# Fitting a minibinder to a retrotransposon gag domain

The surface this binder covers has two hydrophobic patches, each bordered by charged side chains. One combines a proline-containing loop with a neighboring helix, and the other is a helical face of leucine and phenylalanine. Both belong to a retrotransposon gag domain-containing protein from Austropuccinia psidii MF-1. All structures and binding effects described here are computed predictions, not laboratory measurements.

Target sequence: MPRHSAPLTEEKTSVKGSLTPFLGETPICETDIPKLEECPTFSGEGEYNHIELISTIDMLQEDFNIPDEIIVGKLHSFFTKTAKKWYYKMRLDHGKHDWPWWKCEIITKWANNSWIFKIENAFESSIFNSEKDKPLTWFLKKKDKLSALHPDMSDSMINMKVLSRCGG

Starting binder, 71 residues in three helices: SEERLRAIAAEFAEEQLAFMREKSKRHPSEGRIVDRADEKLRAAIAAPEGFLDTFYRVLGRYHNFFEGLPQ

The two are predicted to dock like this:
Amino acid sequence: MPRHSAPLTEEKTSVKGSLTPFLGETPICETDIPKLEECPTFSGEGEYNHIELISTIDMLQEDFNIPDEIIVGKLHSFFTKTAKKWYYKMRLDHGKHDWPWWKCEIITKWANNSWIFKIENAFESSIFNSEKDKPLTWFLKKKDKLSALHPDMSDSMINMKVLSRCGG
Amino acid sequence: SEERLRAIAAEFAEEQLAFMREKSKRHPSEGRIVDRADEKLRAAIAAPEGFLDTFYRVLGRYHNFFEGLPQ
């Protein structure tokens, strides 16, 4: 006779120590993800950086396990001005697609020769000023410009090139 | 020394997390993003190899998000 000498002892030891993992596991419910329409937007005008937009959306998708369908369904809220007009034309011409497709199209449209020239000039003209700049914040900003120009360059190489420009 | 570099990175992370926390006050869901940034920065600082490259990549991603928020 298989006899449990203890009454359901495992239930009194199965205290819920592990959690409702609202930090480790993103709930599927849409109310538990950040409001995507309140995130930073991309205008496609001025000194824009579409790589920052892509990085933001990738971060949100990774951190909250957001399905592509939800990303694409709210993608319009990430664009303003010129970029929003471009977005709606792309939707009319090509349909909904998925987030990887949109990443490629954003890069194709916005990483043009004019943009490359502007970012190269901004990188070369960004010079550390000890009276105005905080060292690590300036380094981070200058690194962002070079990373945008060379998305496949290693972080070690990026860091070395930024340091050679500041003399330190 | 690498131990000194980790200490410097930890101090910089604390400054940046404070900035992010202040920017998140108007949007409670954004506090969860700061919590994840904190978690990932601590993991990067603790990494046995390549911590500095990982640290700056993670920090840049989260800093740029909060710097770009309206208001």

The binder's second helix lies against target Pro34 and Phe64. Its third helix reaches both patches, touching target Pro40 and Met59 on one side and Leu136, Phe139 and Leu140 on the other. Each round makes one mutation in the baseline, the best binder up to that point, and is judged against it.

## The third helix near target Phe139 and Asp155

Q: What does Y56L do to binding?

A: It improves predicted binding and becomes the baseline. Binder Tyr56 rests against target Leu136, Phe139 and Leu140, whereas Leu56 keeps only Phe139. The contacts alone don't explain the gain, but a smaller, fully nonpolar side chain may sit more comfortably on this patch.

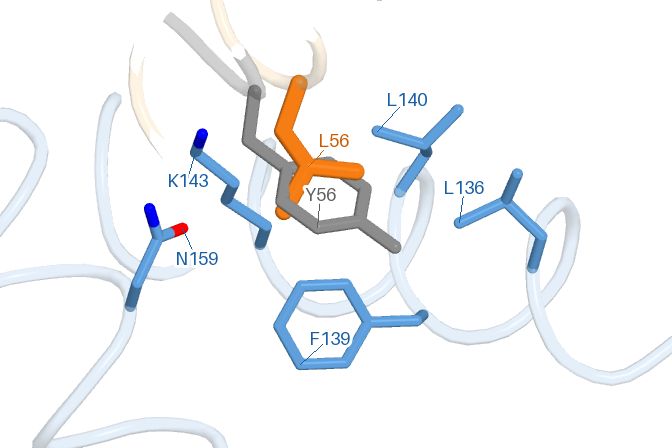
Y56L, with the old side chain in gray, the new one in orange, and target residues including Leu136, Phe139 and Leu140 in blue. The close-ups each come from a single predicted structure, whose polar contacts are dashed; a bond that most other predictions lack is treated as absent in the text.

Q: Is L56H worth pursuing?

A: No, it is predicted to bind far worse. Binder His56 still meets target Phe139, but probably suits that greasy surface poorly because its ring is polar. Nearby, binder Asp53 loses its packing with target Ser156 and sits close to the like charge of target Asp155.

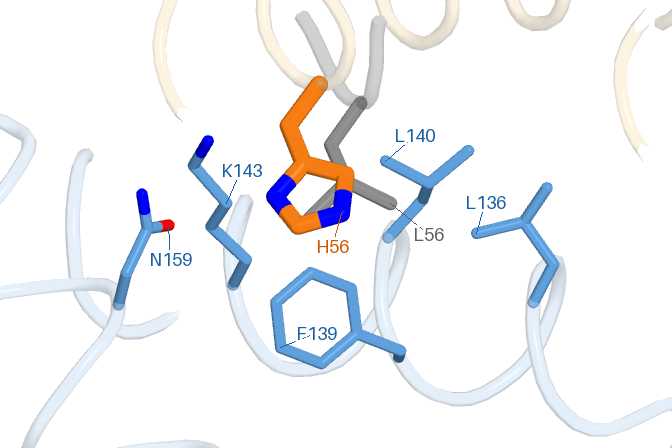
L56H beside target Leu136, Phe139 and Leu140.

Q: Is L56E likely to harm binding?

A: Yes, the predicted harm is large, so Leu56 stays. The leucine touches target Phe139, while the glutamate variant cannot be placed reliably. A plausible cause is the cost of burying a charge against hydrophobic residues.

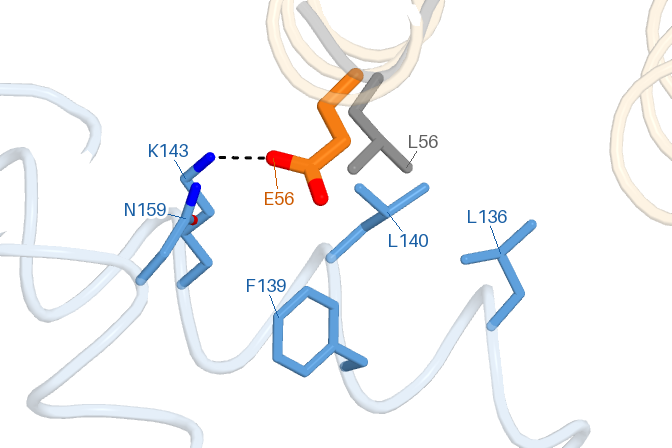
L56E with target Leu136, Phe139, Leu140 and Lys143.

Q: How does R57I affect binding?

A: It impairs predicted binding and is dropped. Binder Arg57 lies against target Asp155 and forms a salt bridge with it. Isoleucine keeps the touch without the charge, suggesting that this acidic spot prefers a positive neighbor.

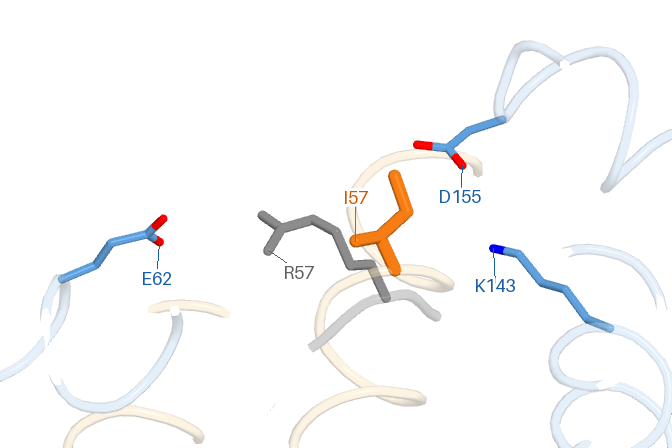
R57I near target Glu62, Lys143 and Asp155.

## The second helix against target Pro34 and Phe64

Q: Is I33F worth taking forward?

A: Not for binding, which is predicted to stay about the same. Binder Ile33 contacts target Pro34 and Phe64, and the phenylalanine ring also reaches Leu60. Elsewhere, binder Lys40 gains packing with target Asp63, while binder Arg61 loses a hydrogen bond to target Ser55. The site seems to accept extra bulk without rewarding it.

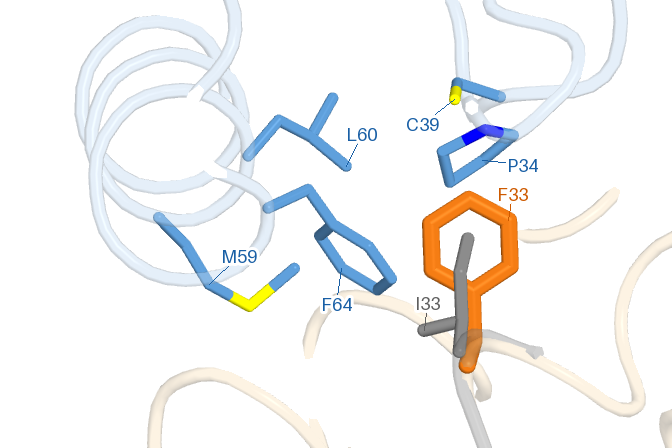
I33F among target Pro34, Met59, Leu60 and Phe64.

Q: Would I33Q be expected to hurt binding?

A: Yes, predicted binding falls sharply, and the baseline is unchanged. With no trustworthy placement for this variant, its contacts are unknown. Glutamine's amide is presumably a poor substitute for isoleucine against target Pro34 and Phe64, whose side chains offer it no good hydrogen-bond partner.

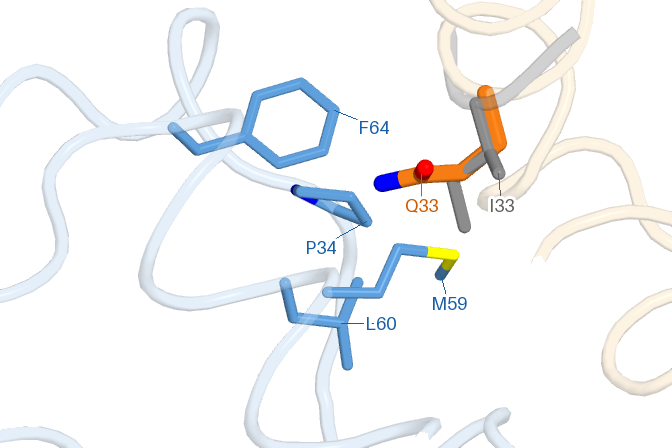
I33Q laid onto the earlier design's pose, with target Pro34, Met59, Leu60 and Phe64.

Q: What is the binding outcome of I33V?

A: Predicted binding improves greatly, making this the new baseline. Binder Val33 keeps isoleucine's contacts with target Pro34 and Phe64 and adds Met59, while binder Leu69 picks up target Cys39. A compact hydrophobic side chain may let the surrounding surfaces settle together better.

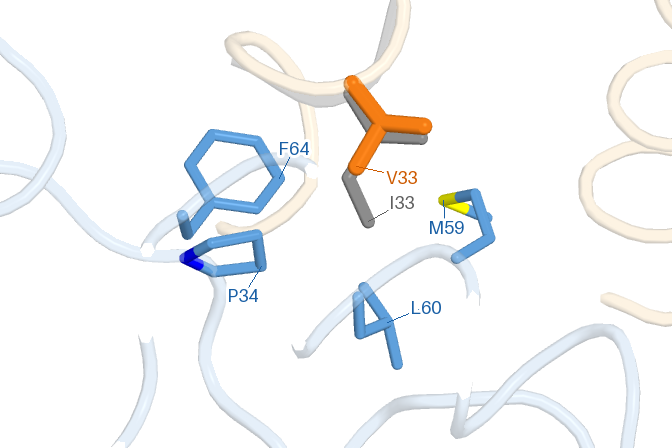
I33V among target Pro34, Met59, Leu60 and Phe64.

## The first helix and the contacts around the target's loop

Q: Is the S24V variant worth keeping?

A: No, its predicted binding is worse. Neither serine nor valine at this first-helix position makes lasting contact with the target, so the effect looks indirect. Binder Val33 loses target Met59 and binder Asp53 gains a hydrogen bond to target Ser156, but these shifts give no clear explanation.

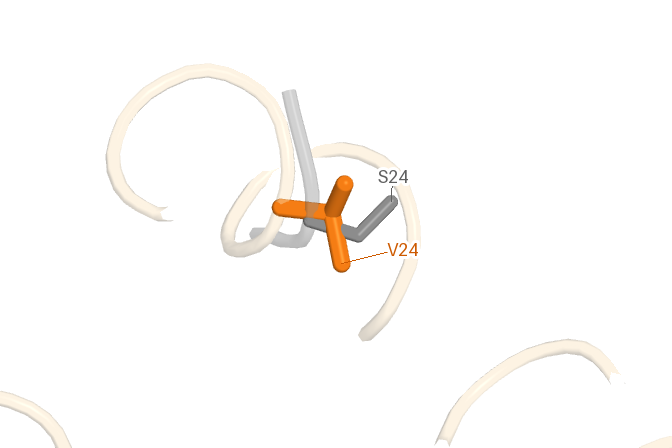
S24V, with no target residue close enough to draw.

Q: Is L69M likely to be harmful?

A: Yes, it weakens predicted binding, and Leu69 stays. In the binder's tail, that leucine covers target Cys39 and Pro40, while methionine holds only Pro40. Binder His27 and Ser29 rearrange their contacts along the target loop, and binder Val33 leaves target Met59. Leucine's branched shape may fit here better than a flexible, unbranched chain.

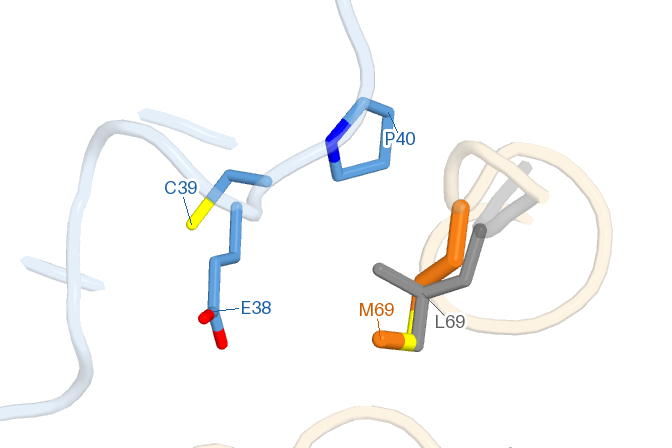
L69M next to target Glu38, Cys39 and Pro40.

Q: What happens to binding with F12D?

A: It is predicted to suffer badly, and the mutation is discarded. Binder Phe12 leans on target Leu136 from the first helix. Aspartate still reaches that leucine, but a carboxylate is likely costly in such nonpolar surroundings, so the same contact need not have the same value.

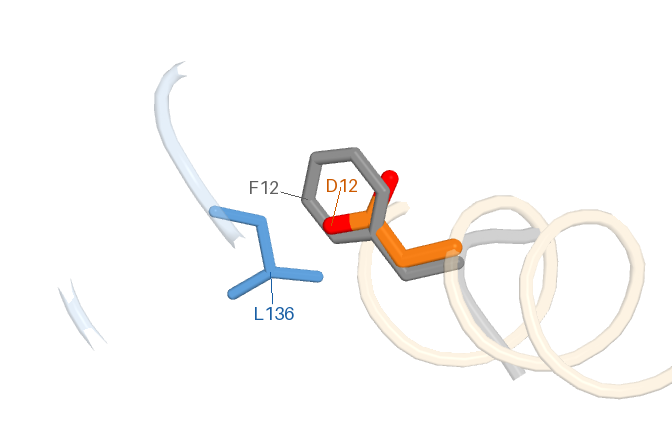
F12D beside target Leu136.

Q: Is E30M worth pursuing?

A: Yes, it is predicted to bind better and becomes the baseline. Binder Glu30, on the second helix, sits near the like charge of target Glu38. Met30 instead nestles against target Pro34, Glu38 and Cys39, probably replacing repulsion with useful packing. Binder His27 takes over from Ser29 in hydrogen bonding to target Glu38, and Ser29 turns to target Pro34 and the Lys35 backbone. The gain comes even though binder Val33 loses target Met59.

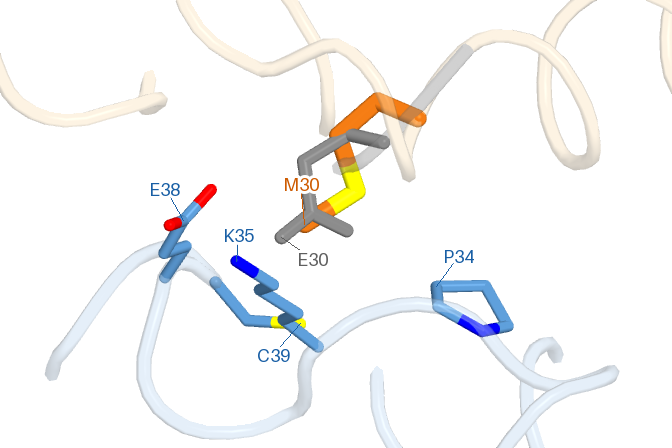
E30M with target Pro34, Lys35, Glu38 and Cys39.

## The borders of the hydrophobic patches

Q: Is R57K likely to damage binding?

A: No, it is predicted to be neutral, so the baseline keeps Arg57. Lysine still touches target Asp155 but lacks arginine's salt bridge. Binder Asp53 also loses its contact with that residue, and binder Arg36 its hydrogen bond to the target Asp63 backbone. Taken with R57I, this suggests that a nearby positive charge matters more than the exact bridge.

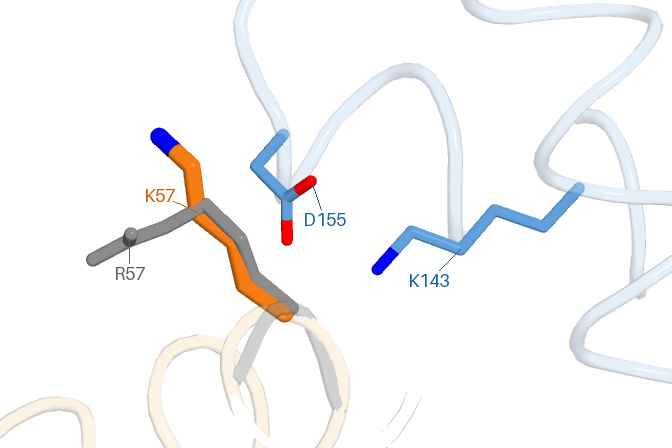
R57K near target Lys143 and Asp155.

Q: How does binding respond to H63R?

A: Predicted binding is essentially unchanged, and His63 stays. This third-helix histidine only grazes target Thr137 and Lys141, and arginine merely brushes Thr137. Binder Leu56 and Leu59 lose contact with target Phe139 and Leu136, respectively, at no evident net cost.

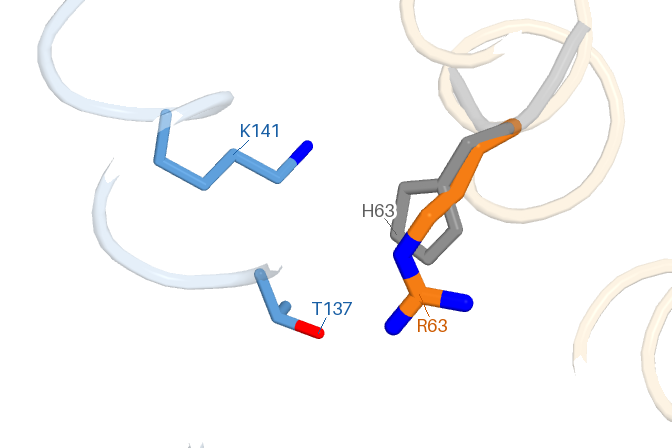
H63R beside target Thr137 and Lys141.

Q: Is there reason to adopt R61K?

A: Not for binding, which is computed to be about level. Binder Arg61, on the third helix, hydrogen bonds to target Ser55, lies on Met59 and forms a salt bridge with Glu62. Lysine retains just the Met59 contact, so those polar links appear dispensable when a long, positive side chain remains.

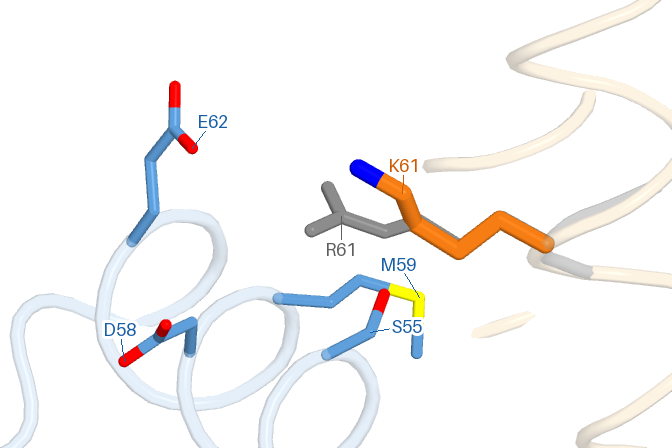
R61K with target Ser55, Asp58, Met59 and Glu62.

Q: Is F12I likely to hurt?

A: No, the predicted effect on binding is neutral, and Phe12 remains. Isoleucine makes only glancing contact with target Leu136, where phenylalanine packs properly, but binder Gln16 now meets that leucine. Set beside F12D, this suggests that nonpolar character matters more than the aromatic ring.

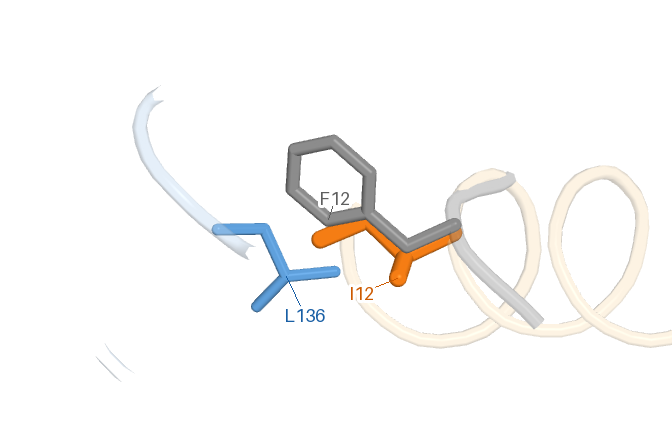
F12I beside target Leu136.

Q: What does R32A do to binding?

A: It leaves predicted binding about the same and is not carried forward. Binder Arg32, on the second helix, touches target Asp32 and Phe64 and hydrogen bonds to the Asp32 backbone. Alanine keeps only Phe64, while binder Val33 regains target Met59. Either the arginine adds little or that packing offsets its loss.

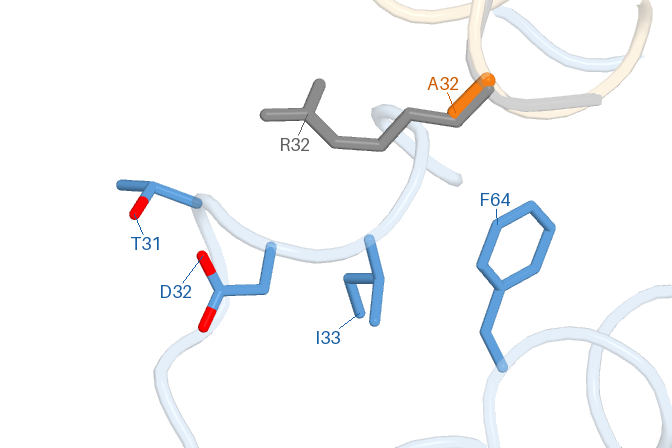
R32A near target Thr31, Asp32, Ile33 and Phe64.

Q: Is D53A worth taking further?

A: Not for binding, where the prediction hardly moves. Binder Asp53 sits against target Asp155 and Ser156 and hydrogen bonds to Asn159, whereas alanine only skims them. Binder Val33 again recovers target Met59. Losing the hydrogen bond may be balanced by removing a negative charge from beside target Asp155.

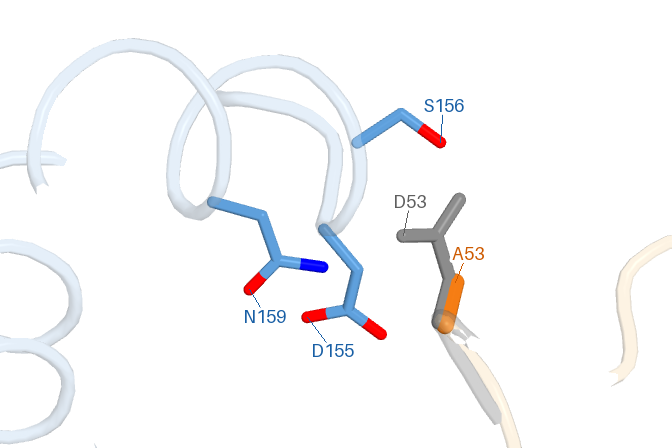
D53A with target Asp155, Ser156 and Asn159.

## The glycines of the third helix

Q: Is G68P likely to harm binding?

A: Yes, predicted binding is far worse, so Gly68 stays. The glycine lightly touches target Pro40, and proline has no consistent target contact. Changes spread widely: binder Asp53 loses its packing with target Asp155 and Ser156, binder Phe12 gains target Leu140, and binder Ser29 replaces His27 in hydrogen bonding to target Glu38. Proline's constrained backbone may distort the end of the helix and shift how the binder sits.

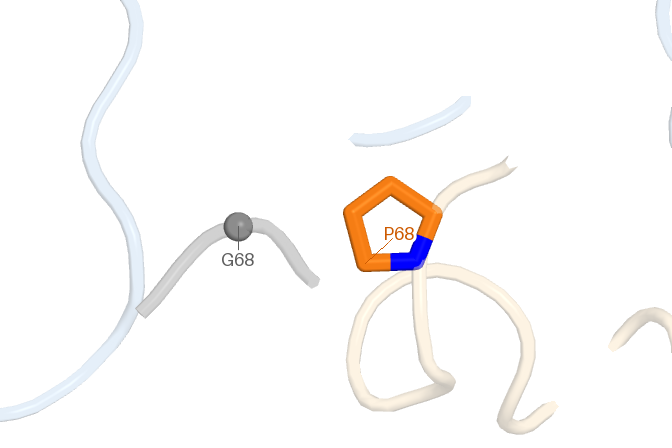
G68P with the old binder laid onto the new pose and no target residue near enough to draw.

Q: What is the binding outcome of G60K?

A: Predicted binding is impaired, and Gly60 is retained. The glycine scarcely meets target Leu140, while lysine reaches target Lys143 and Asp144 and forms a salt bridge with the latter. Binder Val33 regains target Met59, but binder Asn64 loses its hydrogen bond to target Lys141 and binder Asp53 loses target Asp155. Fitting a long side chain here may cost more than the new bridge returns.

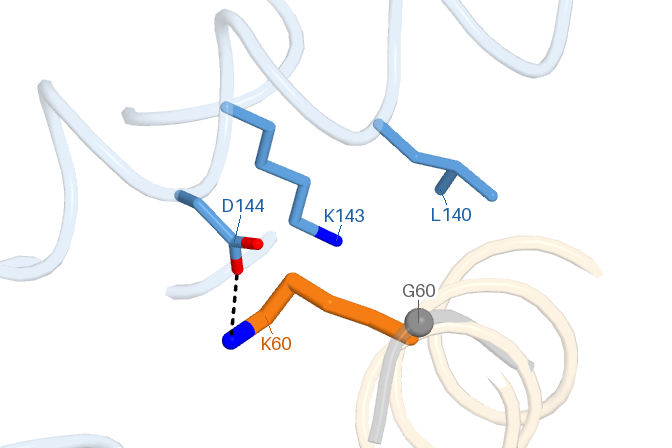
G60K among target Leu140, Lys143 and Asp144.

## The whole interface

The best design carries Y56L, I33V and E30M. It is predicted to bind far better than the starting binder, and its interface is modelled with confidence.

Its sequence: SEERLRAIAAEFAEEQLAFMREKSKRHPSMGRVVDRADEKLRAAIAAPEGFLDTFLRVLGRYHNFFEGLPQ

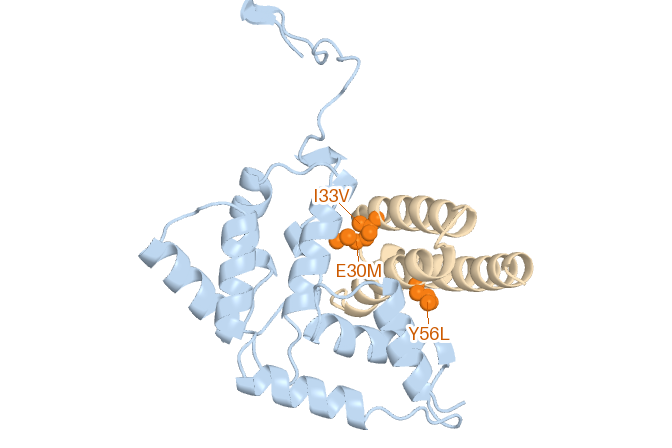
The final complex, with the target in pale blue, the binder in pale orange and the side chains that differ from the start as orange spheres.

The predictions favor well-fitted nonpolar side chains on both patches. Around the target's loop, that means valine at binder position 33, methionine instead of an acid at 30, and leucine at 69. On the other patch, they favor leucine at binder position 56 against target Phe139, and phenylalanine or isoleucine at 12 near target Leu136. Binder Leu59, Tyr62 and Phe65 also pack into the modelled interface, and binder Arg36, Lys40, Asn64 and Glu67 make polar links, though no round tests them.

The borders are more forgiving. Binder position 57 does best with a positive side chain near target Asp155, while 32, 53, 61 and 63 each tolerate the substitution tried. The predictions argue against polar or charged residues at binder positions 12, 33 and 56, and against valine at 24, lysine at 60 and proline at 68. Overall, they favor matching the shape and chemistry of this surface over simply adding contacts.